# Mutating a nanobody against chorismate mutase

The target is chorismate mutase from Methanomicrobia, possibly a single domain of the enzyme.

Target sequence: MDLSAVREEIRKIDLKIAELIKARTDLAIHVYKAKKEQNFAIVDNKQVEDVLRRAEEFAIANGLNSDAMKRIFEILIEMNTDEQERFLREGIE

Starting nanobody (numbered sequentially, not by an antibody scheme): QVQLQESGGGLVQAGGSLRLSCAASGSLSNVKYLTWYRQAPGKQREWVATMDSSGNTYYASSVEGRFTLSRDNAKNTVYLQMNSLKPEDTAVYYCNLRETIWHYWGQGTQVTVSS

Computed backbone of the complex, before any changes:
């Protein structure tokens, strides 16, 4: 496989990653509404721990840098939580 | 683990003032959002006020103009100044801190406003 063909495959993968990040972040409104209805912010840290643990385990099992994978998911969680904070201050139903 | 302790609650007559404090066991330097919630008996917990990392403050419409957030980084403490209190402000007030992705809650402080 020549370098040009490899770069094209990477570009396709990059688009899929971006689309999945968008889809994941779009769920923030549903998480916000569910948390507002249930009044249970105390369990958020358990969910954060579960997400990071799964990301780390996946990286280890697949020969990926686990610290890098953890950092990626920390950013994804932050993006989601920032959207929820925005909905809170904007008074979203 | 950051631990939070609210204080400054109590009984006050309508029109009065209270200042709530939320003392953190660690530095506030990594805190992205500082939020107060309140919960009256038999009611859902409701958002009261938020301060972001840039110092911008946001208030629920029911308290805007009467409540003011502030912070003292040297003391690792967040304050909620509550003026012109009304009986409907009666609730347990909870402090919440969010470091980037982690949330921390206090145990709450009771505020009771009598008419």
């Amino acid at each position: 496989m020549d370098l040009s063909a490899v770069r094209e495959e990477i570009r396709k993968i990059d688009l899929k990653i971006a689309e999945l990040i968008k889809a994941r972040t779009d769920l923030a409104i549903h998480v916000y509404k569910a948390k507002k209805e249930q009044n249970f912010a105390i369990v958020d840290n358990k969910q954060v721990e579960d997400v990071l643990r799964r990301a780390e385990e996946f990286a280890i099992a697949n020969g990926l840098n686990s610290d890098a994978m953890k950092r990626i998911f920390e950013i994804l969680i932050e993006m989601n939580t920032d959207e929820q904070e925005r909905f809170l201050r904007e008074g979203i139903e | 683990q950051v631990q939070l302790q609210e204080s400054g609650g109590g009984l006050v007559q309508a029109g009065g003032s209270l200042r709530l404090s939320c003392a953190a066991s660690g530095s506030l330097s990594n805190v992205k959002y500082l939020t107060w919630y309140r919960q009256a008996p038999g009611k859902q917990r409701e958002w009261v006020a938020t301060m972001d990392s840039s110092g911008n403050t946001y208030y629920a419409s029911s308290v805007e103009g009467r409540f003011t957030l502030s912070r003292d980084n040297a003391k690792n403490t967040v304050y909620l100044q509550m003026n012109s209190l009304k009986p409907e402000d009666t609730a347990v007030y909870y402090c919440n801190l969010r470091e980037t992705i982690w949330h921390y809650w206090g145990q709450g402080t009771q505020v009771t406003v009598s008419s």

All structures and binding changes described here were predicted by computer, and none was measured in the lab.

## Trial 1: Y33F+R98Q

In the binder's CDR1, Tyr33 hydrogen-bonded to the target's Asp82 and rested against Glu85. Arg98, in CDR3, touched the target's Thr81 and formed a salt bridge with Asp82.

Y33F+R98Q was predicted to destabilize the complex, and the variant could not be placed reliably. Losing both a hydroxyl and a positive charge probably left Asp82 short of partners, though the effects could not be separated.

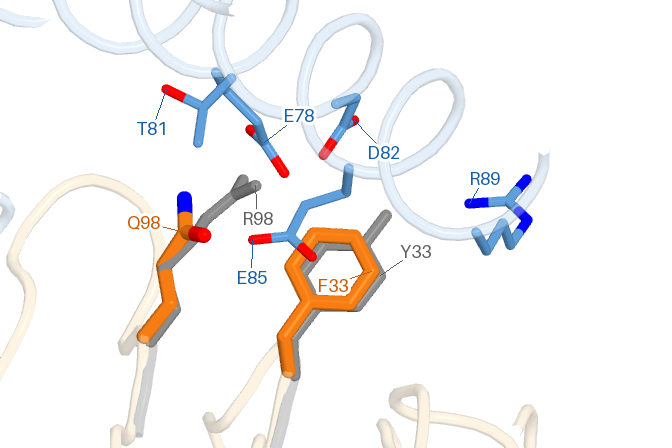
Y33F+R98Q laid onto the parent's pose near Asp82 and Glu85, with old side chains in gray, new ones in orange and target residues in blue. Each close-up shows one of several predicted models, with close polar atoms joined by dashes; the text goes by what most predictions agree on, which may be fewer bonds.

## Trial 2: K32Y+T50V

Lys32, in CDR1, formed salt bridges with the target's Glu78 and Asp82, while Thr50, in CDR2, only grazed its Glu85 and Leu88.

The calculation disfavored the pair and gave no dependable binding geometry. Lysine's lost charge was the likelier cause, although Val50 may have contributed.

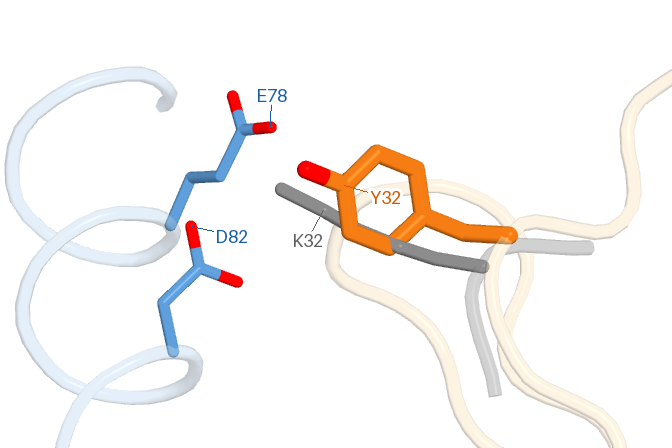
K32Y beside the target's Glu78 and Asp82.

## Trial 3: K32H

This trial changed only Lys32, the binder's link to the target's Glu78 and Asp82.

Predicted affinity fell, and the binding mode was uncertain. Histidine is shorter than lysine and mostly uncharged at neutral pH. As with tyrosine, the result suggested that these carboxylates need a positive charge within reach.

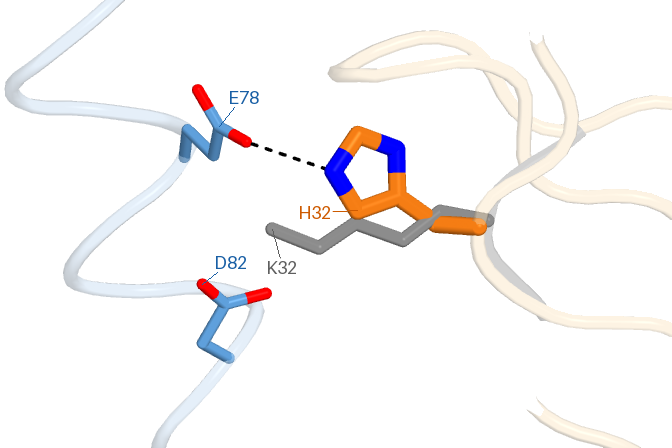
K32H with the target's Glu78 and Asp82.

## Trial 4: Y58D+W102P

Tyr58, in CDR2, lay against the target's Arg89. Trp102, in CDR3, covered its Asn45, Val48 and Glu49.

Together the mutations were predicted to be deleterious, with no trustworthy arrangement of the two proteins. Either lost aromatic surface could have mattered, and proline may also have distorted CDR3. The starting design remained the parent sequence.

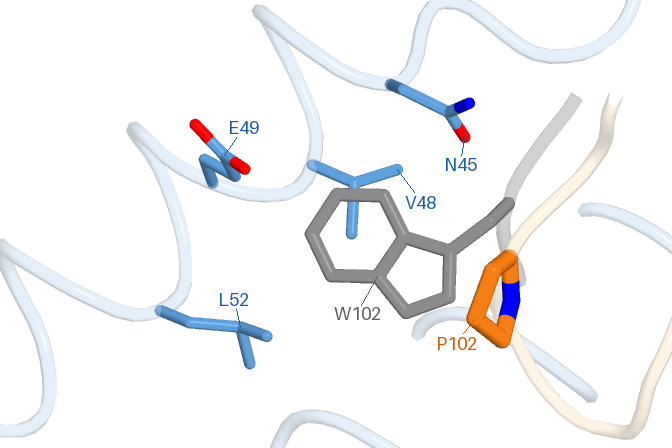
W102P near the target's Asn45, Val48, Glu49 and Leu52.

## Trial 5: T100F

Thr100 sat in CDR3 without any consistent contact with the target.

T100F was predicted to stabilize the complex and entered the parent sequence. Phe100 settled against the target's Glu74 and Glu78, and the binder's Tyr33 gained a hydrogen bond to the target's Arg89. Glutamate has nonpolar carbons beneath its charged tip, and the ring probably covered surface that threonine could not reach.

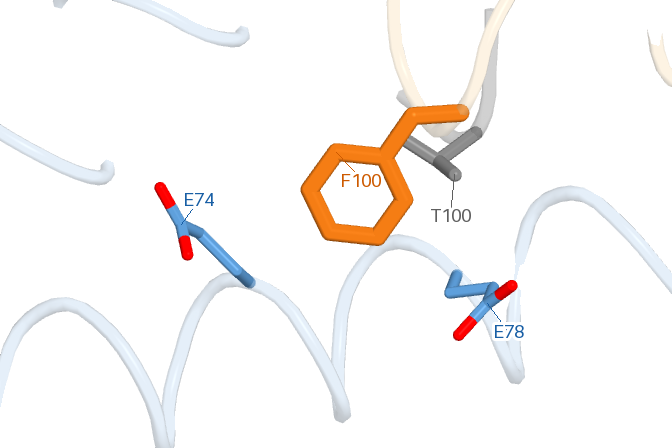
T100F next to the target's Glu74 and Glu78.

## Trial 6: Y58W

Tryptophan replaced Tyr58, the CDR2 residue leaning on the target's Arg89.

Predicted affinity rose, and Y58W was carried forward. Trp58 kept that contact, and the binder's Tyr33 now also pressed against Arg89. The broader indole ring plausibly offered a better surface for arginine's long chain and flat, charged end.

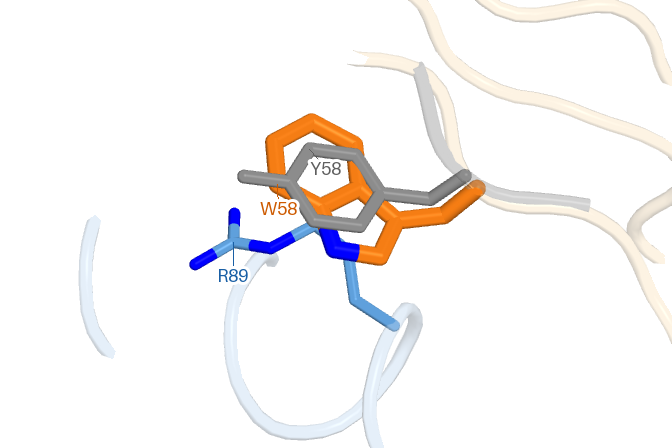
Y58W alongside the target's Arg89.

## Trial 7: N56S+H103A

Asn56, in CDR2, had no lasting contact with the target. His103, in CDR3, hydrogen-bonded to the target's Glu85 and, through its own backbone, to Asn45.

The calculation strongly favored the pair, and both joined the parent sequence. Ser56 just brushed the target's Arg89, while Ala103 kept the backbone bond and nestled against the target's Val43. In the binder's framework, Tyr37 gained contact with the target's Ala41 and a hydrogen bond to its Ile42 backbone, and Gln44 reached its Gln38. The binder's Tyr33 lost its hold on Arg89.

A smaller residue at 103 may have let the target's loop, Gln38 to Val43, sit closer to the framework, but neither mutation was tested alone.

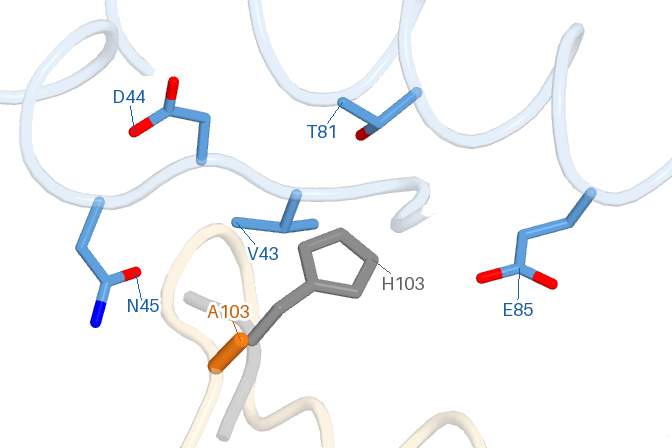
H103A near the target's Val43, Asn45 and Glu85.

## Trial 8: R98F

In the new parent sequence, Arg98 touched the target's Val43, lay against and hydrogen-bonded to Thr81, and formed salt bridges with Asp82 and Glu85.

With phenylalanine there, predicted affinity fell sharply. Phe98 retained only the nonpolar contact with Thr81, and the binder's Tyr37 and Arg45 lost hydrogen bonds to the target's loop. The binder's Tyr33 regained its bond to Asp82, apparently a poor substitute for a positive charge.

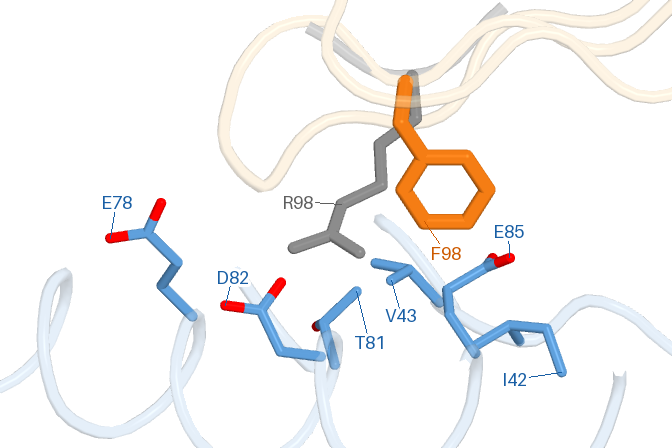
R98F among the target's Val43, Thr81, Asp82 and Glu85.

## Trial 9: R98W

The same CDR3 arginine, paired with the target's Asp82 and Glu85, was changed to tryptophan.

R98W was predicted to destabilize the complex severely. Trp98 touched the target's Ile42, Val43, Thr81 and Glu85, but the salt bridges vanished and the binder's Tyr37 came away from the target's loop. Aromatic bulk did not seem able to replace charge here.

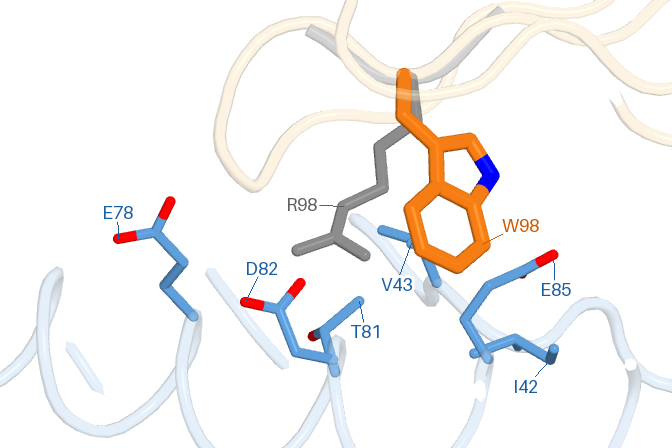
R98W surrounded by the target's Ile42, Val43, Thr81, Asp82 and Glu85.

## Trial 10: R98G+F100E

Both mutations fell in CDR3, where Arg98 bridged the target's Asp82 and Glu85, and Phe100 covered its Glu74 and Glu78.

The combination was predicted to be highly deleterious, and no convincing complex emerged. Removing a positive charge and adding a negative one probably set the loop at odds with this acidic helix, although each mutation's share was unknown.

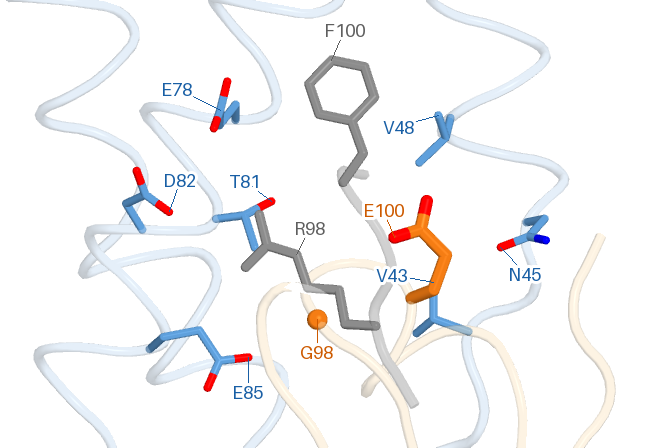
R98G+F100E facing the target's Glu78, Thr81, Asp82 and Glu85.

## Trial 11: A103Q

Ala103 of CDR3 touched the target's Val43 and made a backbone hydrogen bond to its Asn45.

The calculation strongly disfavored A103Q. Gln103 kept those interactions and even added a hydrogen bond to the Val43 backbone, but the binder's Tyr37 and Arg45 lost their bonds to the backbone of the target's Ile42 and Phe40. Like histidine earlier, glutamine may have been too large for the target's loop to settle against the framework.

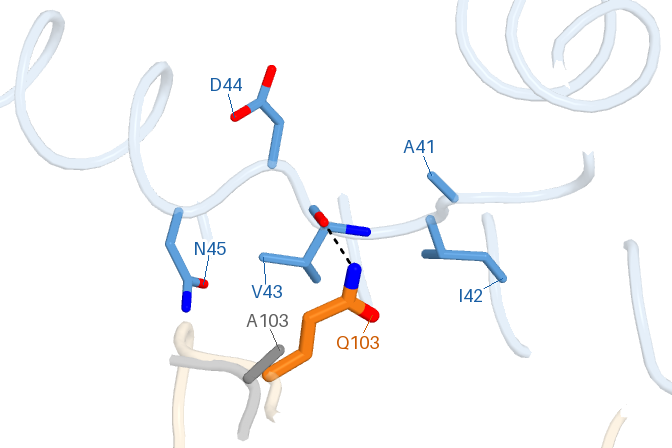
A103Q beside the target's Ala41 to Asn45.

## Trial 12: Y33G+F100L

Tyr33, in CDR1, rested on the target's Glu85, and Phe100, in CDR3, on its Glu74 and Glu78.

Predicted affinity dropped. Gly33 made no regular contact, and Leu100 only skimmed the target's Glu78 and Thr81. The binder's Trp58 traded the target's Leu88 for Glu85, and its Asp52 lost a salt bridge to the target's Arg89. Shrinking both side chains probably left the helix less well covered.

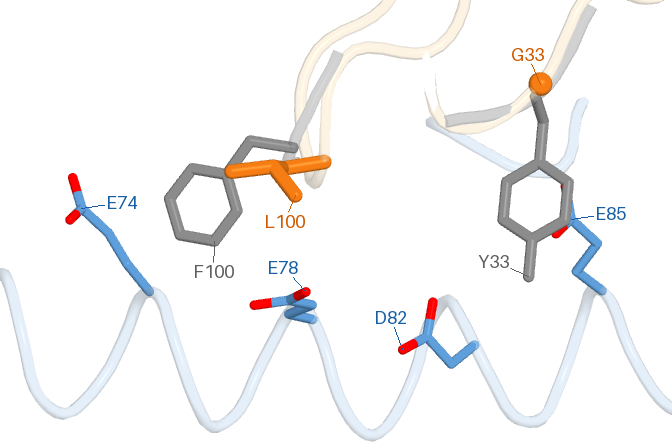
Y33G+F100L near the target's Glu74, Glu78, Asp82 and Glu85.

## Trial 13: S56G

Ser56, in CDR2, made only glancing contact with the target's Arg89.

S56G was predicted to be roughly neutral, and the parent sequence kept serine. Gly56 had no persistent contact, and the binder's Asp52 lost its salt bridge to Arg89. Neither that bridge nor the serine side chain appeared to contribute much.

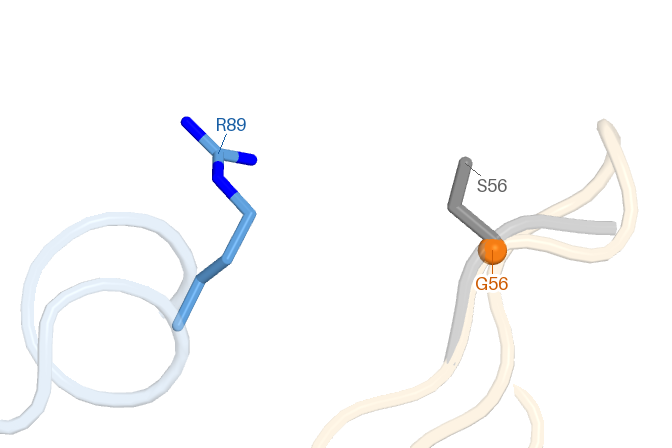
S56G close to the target's Arg89.

## Trial 14: W58D

Trp58, in CDR2, lay across the target's Leu88 and Arg89.

Aspartate at this position was disfavored by the calculation. Asp58 formed a salt bridge with Arg89 but lost Leu88, and the binder's Tyr37 and Arg45 gave up contacts with the target's loop. An exposed ion pair competes with water, and it was probably worth less than a broad aromatic surface.

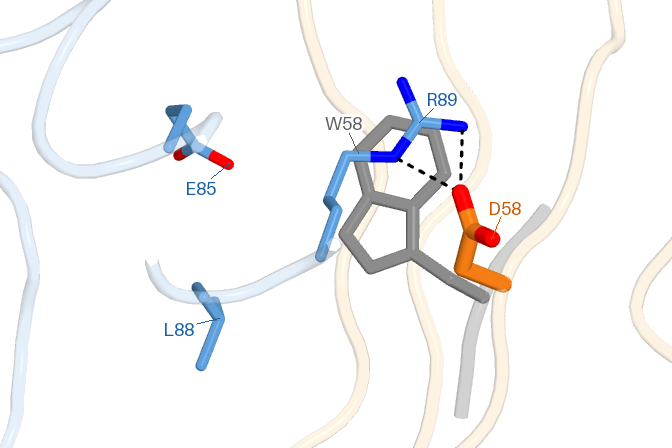
W58D with the target's Glu85, Leu88 and Arg89.

## Trial 15: Y33E

Glutamate replaced Tyr33, the CDR1 residue resting against the target's Glu85.

Predicted affinity fell steeply. Glu33 formed a salt bridge with the target's Arg89, but also sat close to its negatively charged Asp82 and Glu85, and the binder's Tyr37 lost its grip on the target's loop. Repulsion likely outweighed the new attraction.

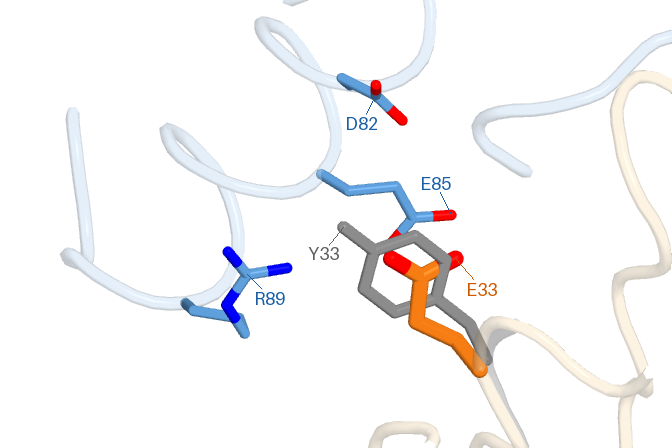
Y33E near the target's Asp82, Glu85 and Arg89.

## Trial 16: F100L

Phe100, the CDR3 ring over the target's Glu74 and Glu78, was changed to leucine by itself.

F100L was predicted to destabilize the complex greatly. Leu100 touched Glu78 but not Glu74, suggesting that reach and a flat face mattered more than hydrophobicity alone. The contacts did not explain why the penalty was milder when Y33G accompanied it.

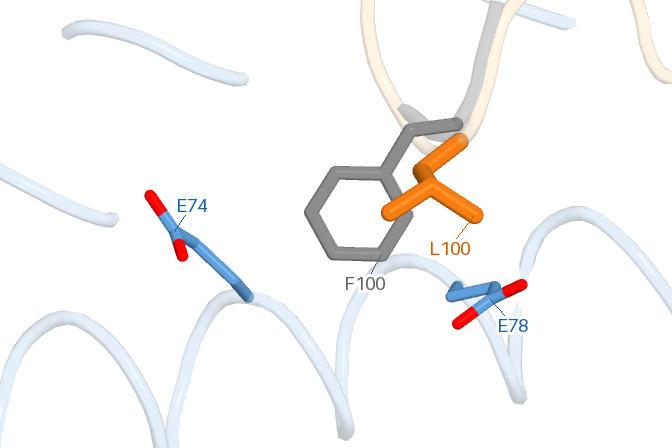
F100L against the target's Glu74 and Glu78.

## What this target wants from a binder

The best design came from trial 7 and carried N56S+Y58W+T100F+H103A. It was strongly favored over the starting nanobody, and its interface was predicted with confidence.

Final sequence: QVQLQESGGGLVQAGGSLRLSCAASGSLSNVKYLTWYRQAPGKQREWVATMDSSGSTWYASSVEGRFTLSRDNAKNTVYLQMNSLKPEDTAVYYCNLREFIWAYWGQGTQVTVSS

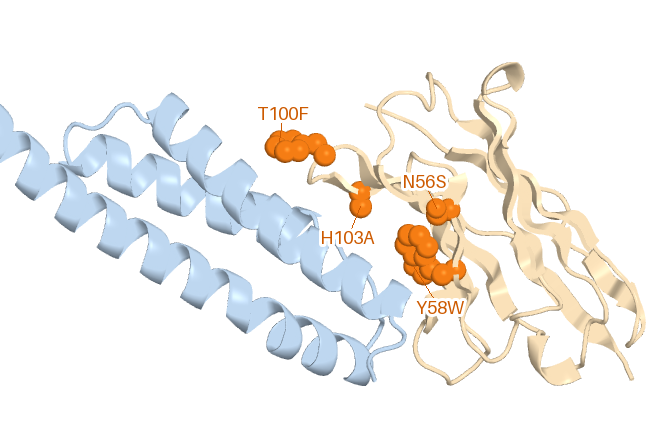
The final complex, with the target in pale blue, the binder in pale orange and the mutated side chains as orange spheres.

The predictions favored long, positive side chains facing the target's acidic helix: Lys32 for Glu78 and Asp82, and Arg98 for Asp82 and Glu85. They also favored aromatic rings at either end of that patch, with the binder's Phe100 over Glu74 and Glu78 and its Trp58 over Leu88 and Arg89. The binder's Tyr33, Ile101 and Trp102 supplied further contact, although Ile101 was never varied and Trp102 changed only in a pair.

A small residue at binder position 103 was preferred, probably because it let framework residues Tyr37 and Arg45 bond to the backbone of the target's loop. Position 56 tolerated serine or glycine.

The calculations argued against removing the positive charges, shrinking the rings, enlarging residue 103 or placing a carboxylate near the target's acidic residues. A new salt bridge or hydrogen bond did not raise predicted affinity when it came at the cost of the loop contacts.